Interviewer: The target is the phytocyanin domain of Arabidopsis thaliana early nodulin-like protein 16: KRWTVGDNKFWNPNINYTIWAQDKHFYLDDWLYFVYERNQYNVIEVNETNYISCNPNNPIANWSRGAGRDLVHLNVTRHYYLISGNGGGCYGGMKLAVLVEK

The starting antibody Fv, numbered sequentially along each chain, is: VH: EVQLVESGGGLVKPGGSLRLSCAASGFTFSDYTMHWVRQTPEKRLEWVATIMGLGSIKYFPDSVKGRFTISRDNAKNSLYLQMNSLRAEDTAVYYCAREDLGSTDEPTDALDVWGQGTTVTVSS VL: DIVMTQTPLSLSVTPGQPASISCKSSQRLLLIDDFTYLNWYLQKPGQSPQLLIYYASNRASGVPDRFSGSGSGTDFTLKISRVEAEDVGVYYCMQGYDYPYTFGGGTKVEIK

The predicted pose of the binder on its target:
Amino acid sequence: KRWTVGDNKFWNPNINYTIWAQDKHFYLDDWLYFVYERNQYNVIEVNETNYISCNPNNPIANWSRGAGRDLVHLNVTRHYYLISGNGGGCYGGMKLAVLVEK
Amino acid sequence: EVQLVESGGGLVKPGGSLRLSCAASGFTFSDYTMHWVRQTPEKRLEWVATIMGLGSIKYFPDSVKGRFTISRDNAKNSLYLQMNSLRAEDTAVYYCAREDLGSTDEPTDALDVWGQGTTVTVSS
Amino acid sequence: DIVMTQTPLSLSVTPGQPASISCKSSQRLLLIDDFTYLNWYLQKPGQSPQLLIYYASNRASGVPDRFSGSGSGTDFTLKISRVEAEDVGVYYCMQGYDYPYTFGGGTKVEIK
């Protein structure tokens, strides 16, 4: 299943992605789809500590290909922590935590 | 029925301006990214402008950047292309087209509906 | 800019025979996740372009199964297993991978 993060609001500041995610179940081989302004924000995967602190340094992965339309493959049963490391986006709420189930 | 209808084409002199319109019907207009694509007399297709559903994200190729602007009025289901400082090379049939970038359950990520086009001729 | 190169420029095909059109991109169109933003369009005489194939190989709604797309990376092919009179027109490939979106130069298919 492909999930459009934030639905029709997409990946933007001042949206609560914890609320967006709380009624959903994410399974192995699902996809997260991020749509956003390519020149302002990005999509990086970080550890839990850096998710809490909005620290973009030493990311687990950079999912941004440059077009402002990124797909994150949930191919491991673990927590994924995704933030915008650009434009102060994470401090503005551009952060998402999901737990992938079997 | 999903439909896109362009209007506003015509004959204009170099350096002139035109505004094209595209009327959309049969779908939730604000869910779709919209594009203008032109077809030259040589039948080459060239992407001209993009505007995403919220209207704030816009992209242009270098060939028209600074001369063309794109806008939409979601309340009127309408898309616009303002073309300024027109050149002979801008002579083409201009199409509007929609793209679903993941706002529906089964997106194509493609230009799945095109209008019938409006002709712009830039000539002395 | 990603350059899309189509060959041949034209095809003249006996009705009922197969046709094959090549599209090559100047860089890879594959995302990390195997989604390939390569589309095929048909413009029939006097009409606007219509979507035939998306994601390199998926047929759009209402497109007959005699049309098939294949390829990955930089090399893509559209095949028509048995050309019919209604298949006449100009075929374009397009990449939607990155801006600017770019089209191939077109392949004219006609019946001989």
């Amino acid at each position: 299943k492909r999930w459009t993060v934030g639905d029709n609001k997409f990946w933007n500041p001042n949206i609560n992605y914890t609320i967006w995610a709380q009624d959903k179940h994410f399974y192995l081989d699902d996809w997260l789809y991020f749509v956003y302004e390519r020149n302002q924000y990005n999509v990086i995967e970080v550890n839990e500590t850096n998710y809490i602190s909005c620290n973009p340094n030493n990311p687990i992965a950079n999912w941004s290909r440059g077009a402002g339309r990124d797909l994150v493959h949930l191919n491991v049963t673990r927590h994924y922590y995704l933030i915008s490391g650009n434009g102060g986006g994470c401090y503005g709420g551009m952060k998402l935590a999901v737990l992938v189930e079997k | 029925e999903v439909q896109l209808v362009e209007s506003g084409g015509g004959l204009v002199k170099p350096g002139g301006s035109l505004r094209l319109s595209c009327a959309a019907s049969g779908f939730t207009f604000s869910d779709y990214t919209m594009h203008w694509v032109r077809q030259t007399p040589e039948k080459r297709l060239e992407w001209v402008a993009t505007i995403m559903g919220l209207g704030s994200i816009k992209y242009f190729p270098d060939s028209v950047k600074g001369r063309f602007t794109i806008s939409r009025d979601n309340a009127k289901n309408s898309l616009y292309l303002q073309m300024n400082s027109l050149r002979a090379e801008d002579t083409a049939v201009y199409y509007c087209a929609r793209e679903d970038l993941g706002s529906t359950d089964e997106p194509t990520d493609a230009l799945d509906v095109w209008g019938q086009g409006t002709t712009v001729t830039v000539s002395s | 800019d990603i350059v899309m190169t189509q060959t041949p420029l034209s095809l003249s095909v006996t009705p009922g025979q197969p046709a094959s059109i090549s599209c090559k991109s100047s860089q890879r169109l594959l995302l990390i996740d195997d989604f390939t933003y390569l589309n095929w369009y048909l413009q029939k005489p006097g009409q606007s372009p219509q979507l035939l194939i998306y994601y390199a190989s998926n047929r759009a709604s209402g497109v007959p199964d005699r049309f098939s797309g294949s390829g990955s990376g930089t090399d893509f092919t559209l095949k028509i297993s048995r050309v019919e009179a209604e298949d006449v027109g100009v075929y374009y490939c397009m990449q939607g991978y990155d801006y600017p979106y770019t089209f191939g130069g077109g392949t004219k298919v006609e019946i001989k």

Designer: All structures and outcomes here are computed predictions, untested by experiment.

Interviewer: With H: and L: marking the antibody's heavy and light chains, and target residues unprefixed, L:Asp33 in CDR-L1 rests against Trp31. Does glutamate in its place improve affinity?

Designer: No, predicted affinity probably drops, so the starting design remains the parent. Glutamate finds no lasting contact, perhaps because its longer side chain fits poorly beside the tryptophan.

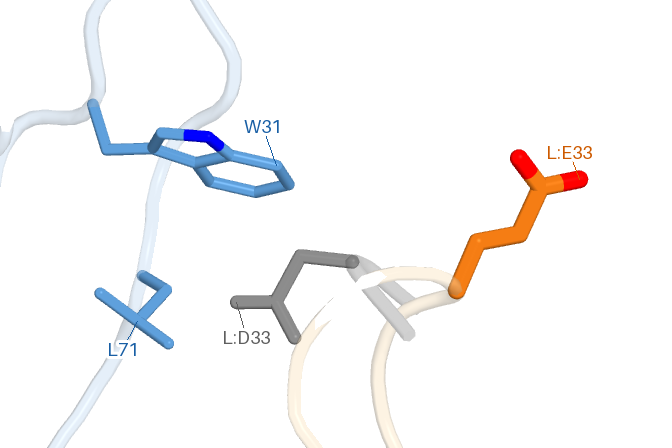
Glutamate (orange) in place of L:Asp33 (gray), with target residues Trp31 and Leu71 (blue). In every panel, a dashed line is a polar contact in that particular model; the text counts only contacts that most of the models share.

Interviewer: H:Ser103 in CDR-H3 has no regular partner on the target. What's the likely effect of valine in its place?

Designer: A predicted gain in binding, and this mutant becomes the parent. Valine settles against Asn8 and Phe10 in a target loop, where its methyl groups probably cover surface that the small, polar serine leaves exposed.

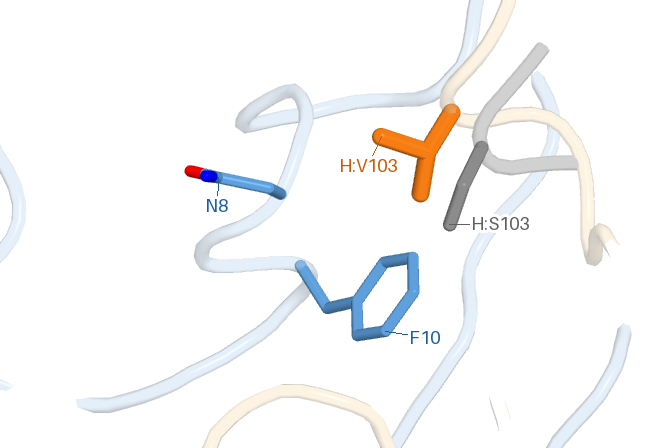
Valine in place of H:Ser103, with target residues Asn8 and Phe10.

Interviewer: L:Tyr99 in CDR-L3 lies against Arg38. What does aspartate in its place do to binding?

Designer: It greatly weakens predicted binding, so the parent stays. Aspartate forms a salt bridge with Arg38, but H:Tyr59 loses its hold on that arginine, which now sits near the like charge of H:Lys65. The new charge pair seems a poor trade for the aromatic packing.

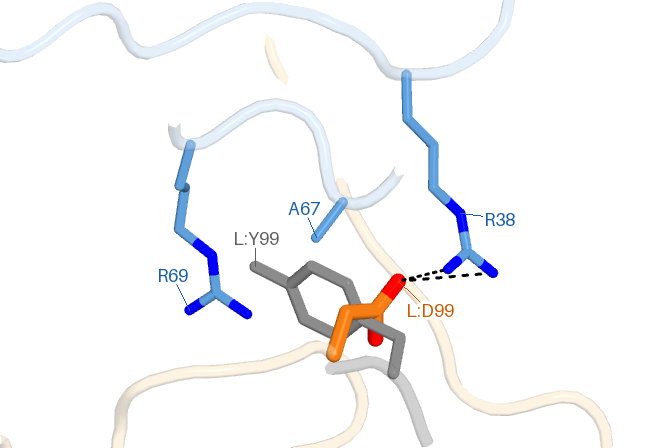
Aspartate in place of L:Tyr99, with target residues Arg38, Ala67 and Arg69.

Interviewer: H:Leu101 in CDR-H3 leans on Arg69. Can you tell me whether glutamine in its place improves affinity?

Designer: No, computed affinity drops sharply, and leucine stays. Glutamine's backbone hydrogen-bonds to Arg2 and Thr4, but neither it nor L:Tyr101 packs against Arg69, and H:Val103 leaves Phe10. Leucine may provide nonpolar support that an amide cannot.

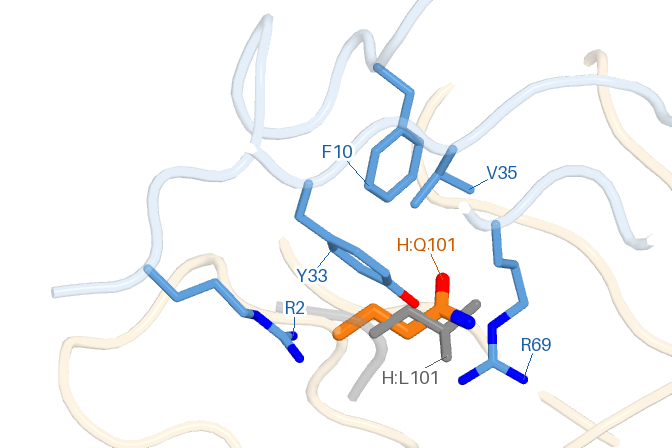
Glutamine in place of H:Leu101, with target residues Arg2, Phe10, Tyr33, Val35 and Arg69.

Interviewer: L:Ile32 in CDR-L1 touches Trp31 and Leu71. What's the likely effect of alanine in its place?

Designer: No real change is predicted, and the parent is kept. Alanine still reaches Trp31, though not Leu71, suggesting that isoleucine's extra bulk contributes little.

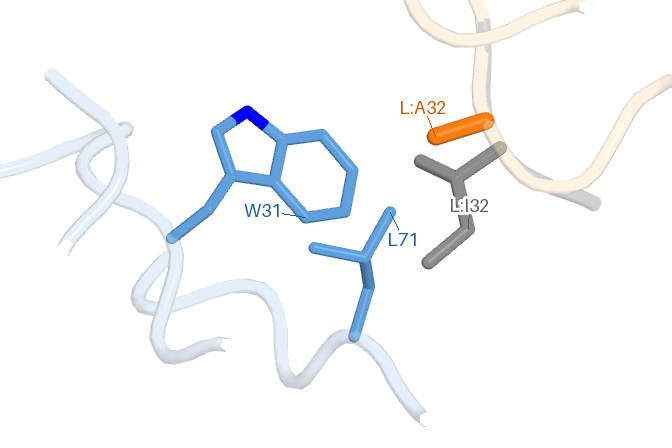
Alanine in place of L:Ile32, with target residues Trp31 and Leu71.

Interviewer: H:Asp31 in CDR-H1 grazes Asn8, and L:Leu31 in CDR-L1 rests on Arg65. What do asparagine in place of H:Asp31 and glutamate in place of L:Leu31 do together?

Designer: Nothing notable; modelled binding holds steady, and the parent is unchanged. Asparagine hydrogen-bonds to Asn8, while glutamate only brushes Arg65. The effects could each be small, or they could cancel.

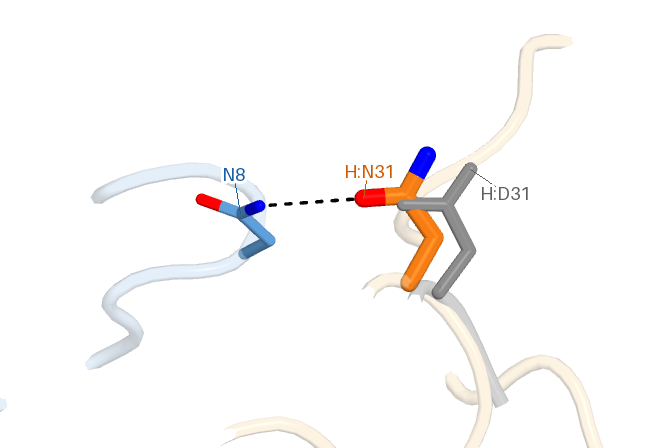
Asparagine in place of H:Asp31, with target residue Asn8.

Interviewer: H:Leu54 in CDR-H2 sits against Lys9. Does proline in its place improve affinity?

Designer: No, predicted affinity is steady, so leucine remains. Proline touches both Lys9 and Phe10. The loop apparently tolerates its rigid ring without profiting from the added contact.

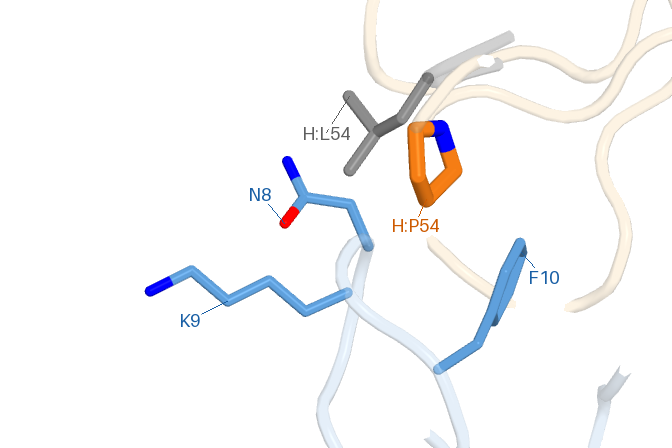
Proline in place of H:Leu54, with target residues Asn8, Lys9 and Phe10.

Interviewer: H:Asp31 still skims Asn8, and H:Gly55 in CDR-H2 makes no consistent contact. What's the likely effect of asparagine in place of H:Asp31 together with valine in place of H:Gly55?

Designer: A gain in computed binding, making this mutant the parent. Asparagine hydrogen-bonds to Asn8, and valine takes over from H:Leu54 against Lys9, whose hydrocarbon stem suits a nonpolar neighbor. The earlier, neutral pair with this asparagine hints that valine matters, but neither mutation appears alone, so the credit belongs to the pair.

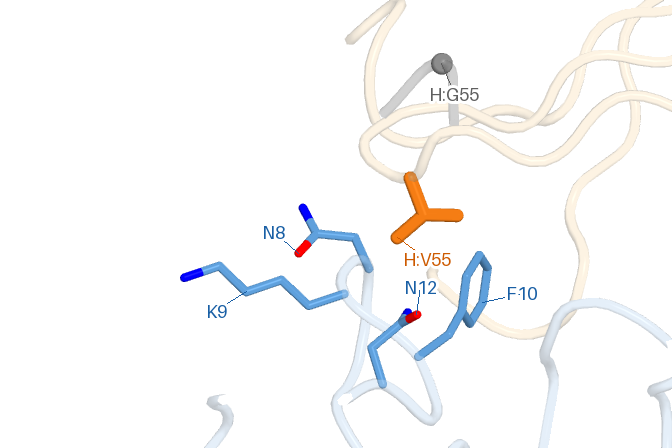
Valine in place of H:Gly55, with the old binder overlaid on the new pose beside target residues Asn8, Lys9, Phe10 and Asn12.

Interviewer: L:Tyr97 in CDR-L3 lies along Arg65, and its backbone hydrogen-bonds to Arg65 and Arg69. What does glutamate in its place do to binding?

Designer: Nothing notable; predicted binding holds, and tyrosine is kept. Glutamate forms a salt bridge with Arg65, which may roughly repay the lost packing and hydrogen bonds.

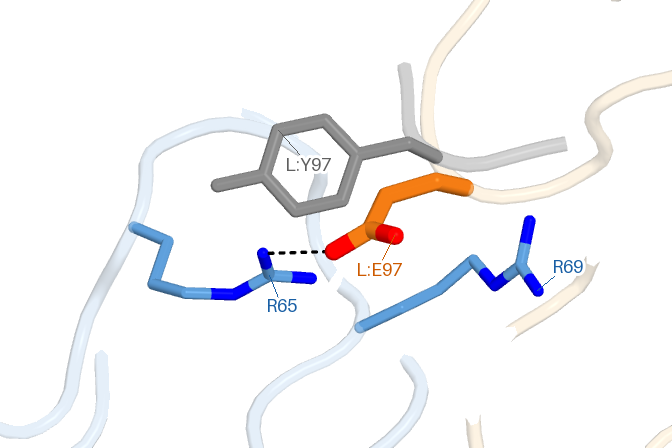
Glutamate in place of L:Tyr97, with target residues Arg65 and Arg69.

Interviewer: In the current parent, L:Ile32 touches only Trp31. Does alanine in its place improve affinity here?

Designer: No, expected affinity is steady again, and the parent stands. Alanine has no stable contact, while neighboring L:Asp33 comes against Trp31 and Leu71. The isoleucine side chain looks dispensable in both backgrounds.

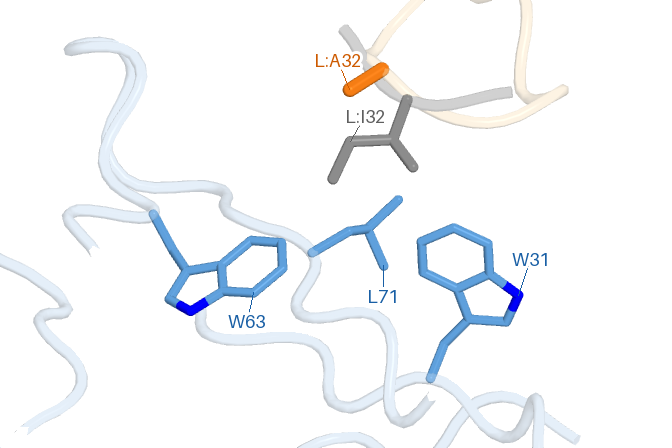
Alanine in place of L:Ile32, with target residues Trp31, Trp63 and Leu71.

Interviewer: H:Tyr59 in CDR-H2 packs against Arg38 and hydrogen-bonds to its backbone, while H:Val103 meets Asn8 and Phe10. What's the likely effect of asparagine in place of H:Tyr59 plus tyrosine in place of H:Val103?

Designer: A large predicted loss in binding, so neither is kept. The new tyrosine touches Asp7, Asn8 and Phe10 and hydrogen-bonds to that loop's backbone, but the asparagine has no dependable partner. Letting go of Arg38 is a plausible cause, although the bulkier residue at H:103 could share the blame.

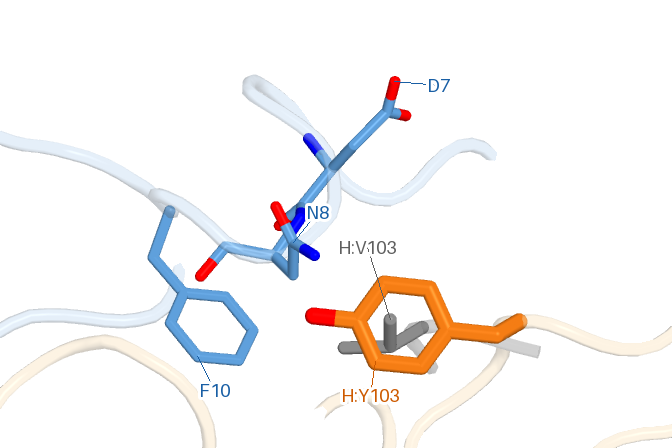
Tyrosine in place of H:Val103, with target residues Asp7, Asn8 and Phe10.

Interviewer: L:Phe35 in CDR-L1 nestles against Arg2, Trp31 and Leu71, while L:Tyr99 now only grazes Arg38, Ala67 and Arg69. What do tryptophan in place of L:Phe35 and threonine in place of L:Tyr99 do to binding?

Designer: They weaken modelled binding severely, and the parent stays. Tryptophan keeps Arg2 and Leu71 but misses Trp31, while threonine hydrogen-bonds to Arg38. Either could be responsible, though both mutants lacking L:Tyr99 fare poorly, suggesting that polar bonds cannot replace its ring.

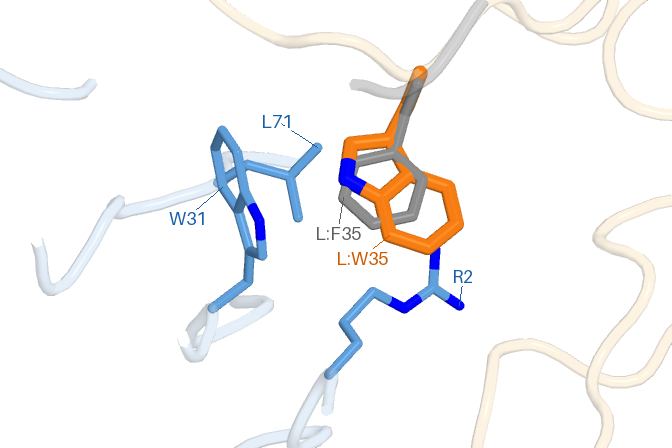
Tryptophan in place of L:Phe35, with target residues Arg2, Trp31 and Leu71.

Interviewer: The backbone of L:Gly96 in CDR-L3 hydrogen-bonds to Arg69. Can you tell me whether tryptophan in its place improves affinity?

Designer: No, predicted affinity falls steeply, so glycine remains. Tryptophan loses that bond and makes only glancing contact with Arg65 and Arg69, while H:Gly102 and H:Val103 lose contacts of their own. There is probably no room for so large a ring without shifting the interface.

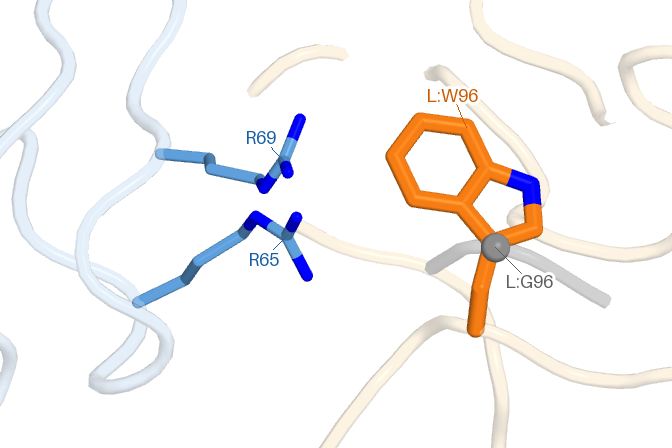
Tryptophan in place of L:Gly96, with target residues Arg65 and Arg69.

Interviewer: L:Asp34 in CDR-L1 just brushes Trp31. What's the likely effect of glycine in its place?

Designer: A loss in computed binding, and aspartate stays. Glycine makes no lasting contact, and adjacent L:Phe35 comes away from Arg2 and Trp31. Glycine's flexibility may loosen the loop that positions that ring.

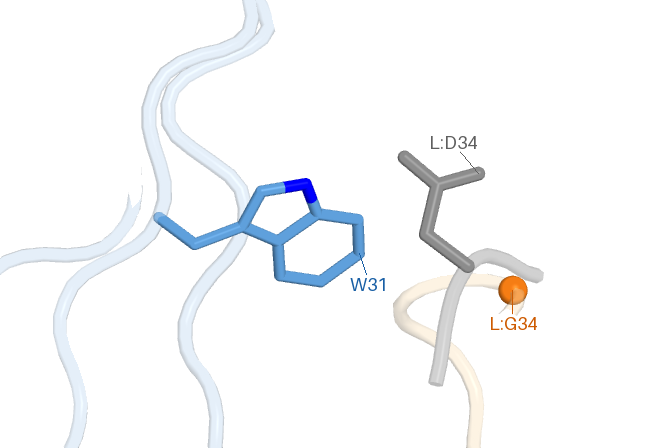
Glycine in place of L:Asp34, with target residue Trp31.

Interviewer: L:Leu31 still rests on Arg65. What does glutamate in its place do to binding as a single mutation?

Designer: It slightly strengthens predicted binding and is carried forward. Glutamate has no persistent target partner, so the contacts don't explain the gain.

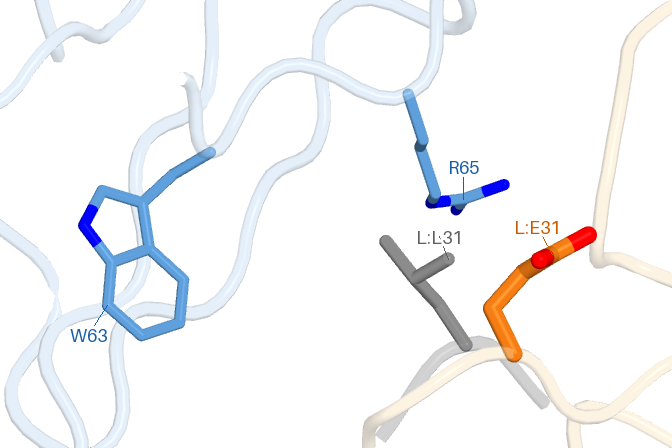
Glutamate in place of L:Leu31, with target residues Trp63 and Arg65.

Interviewer: Which design comes out best overall?

Designer: That last mutant, whose sequence is: VH: EVQLVESGGGLVKPGGSLRLSCAASGFTFSNYTMHWVRQTPEKRLEWVATIMGLVSIKYFPDSVKGRFTISRDNAKNSLYLQMNSLRAEDTAVYYCAREDLGVTDEPTDALDVWGQGTTVTVSS VL: DIVMTQTPLSLSVTPGQPASISCKSSQRLLEIDDFTYLNWYLQKPGQSPQLLIYYASNRASGVPDRFSGSGSGTDFTLKISRVEAEDVGVYYCMQGYDYPYTFGGGTKVEIK

It combines H:Asn31, H:Val55, H:Val103 and L:Glu31. It is predicted to bind far better than the start, with a confidently modelled interface.

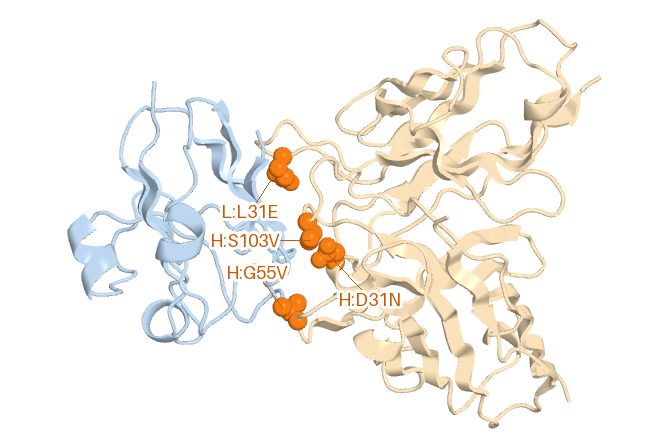
The final complex, with the target pale blue, the binder pale orange and side chains that differ from the start as orange spheres.

Interviewer: What does this target want from a binder?

Designer: The predictions favor compact nonpolar side chains against the loop from Asn8 to Phe10. Valine at H:103 helps by itself, and valine at H:55 helps in combination with a hydrogen-bonding asparagine at H:31.

They also favor keeping hydrophobic and aromatic side chains around the target's arginines. Single mutations support H:Leu101 and L:Tyr99, while the case for H:Tyr59 on Arg38, and for L:Phe35 across Arg2, Trp31 and Leu71, rests on double mutants. The modelled interface also holds salt bridges from H:Asp109 to Arg2 and L:Asp98 to Arg38, a hydrogen bond from L:Tyr101 to Arg69, and packing by H:Met52 and H:Ile57, though no mutant probes those positions.

Positions L:32, L:97 and H:54 tolerate the replacements tried, and glutamate is mildly preferred at L:31. The predictions argue against bulk at L:Gly96, glycine at L:34 and probably glutamate at L:33. They also discourage giving up packing near Arg38 or Arg69 for a new salt bridge or hydrogen bond.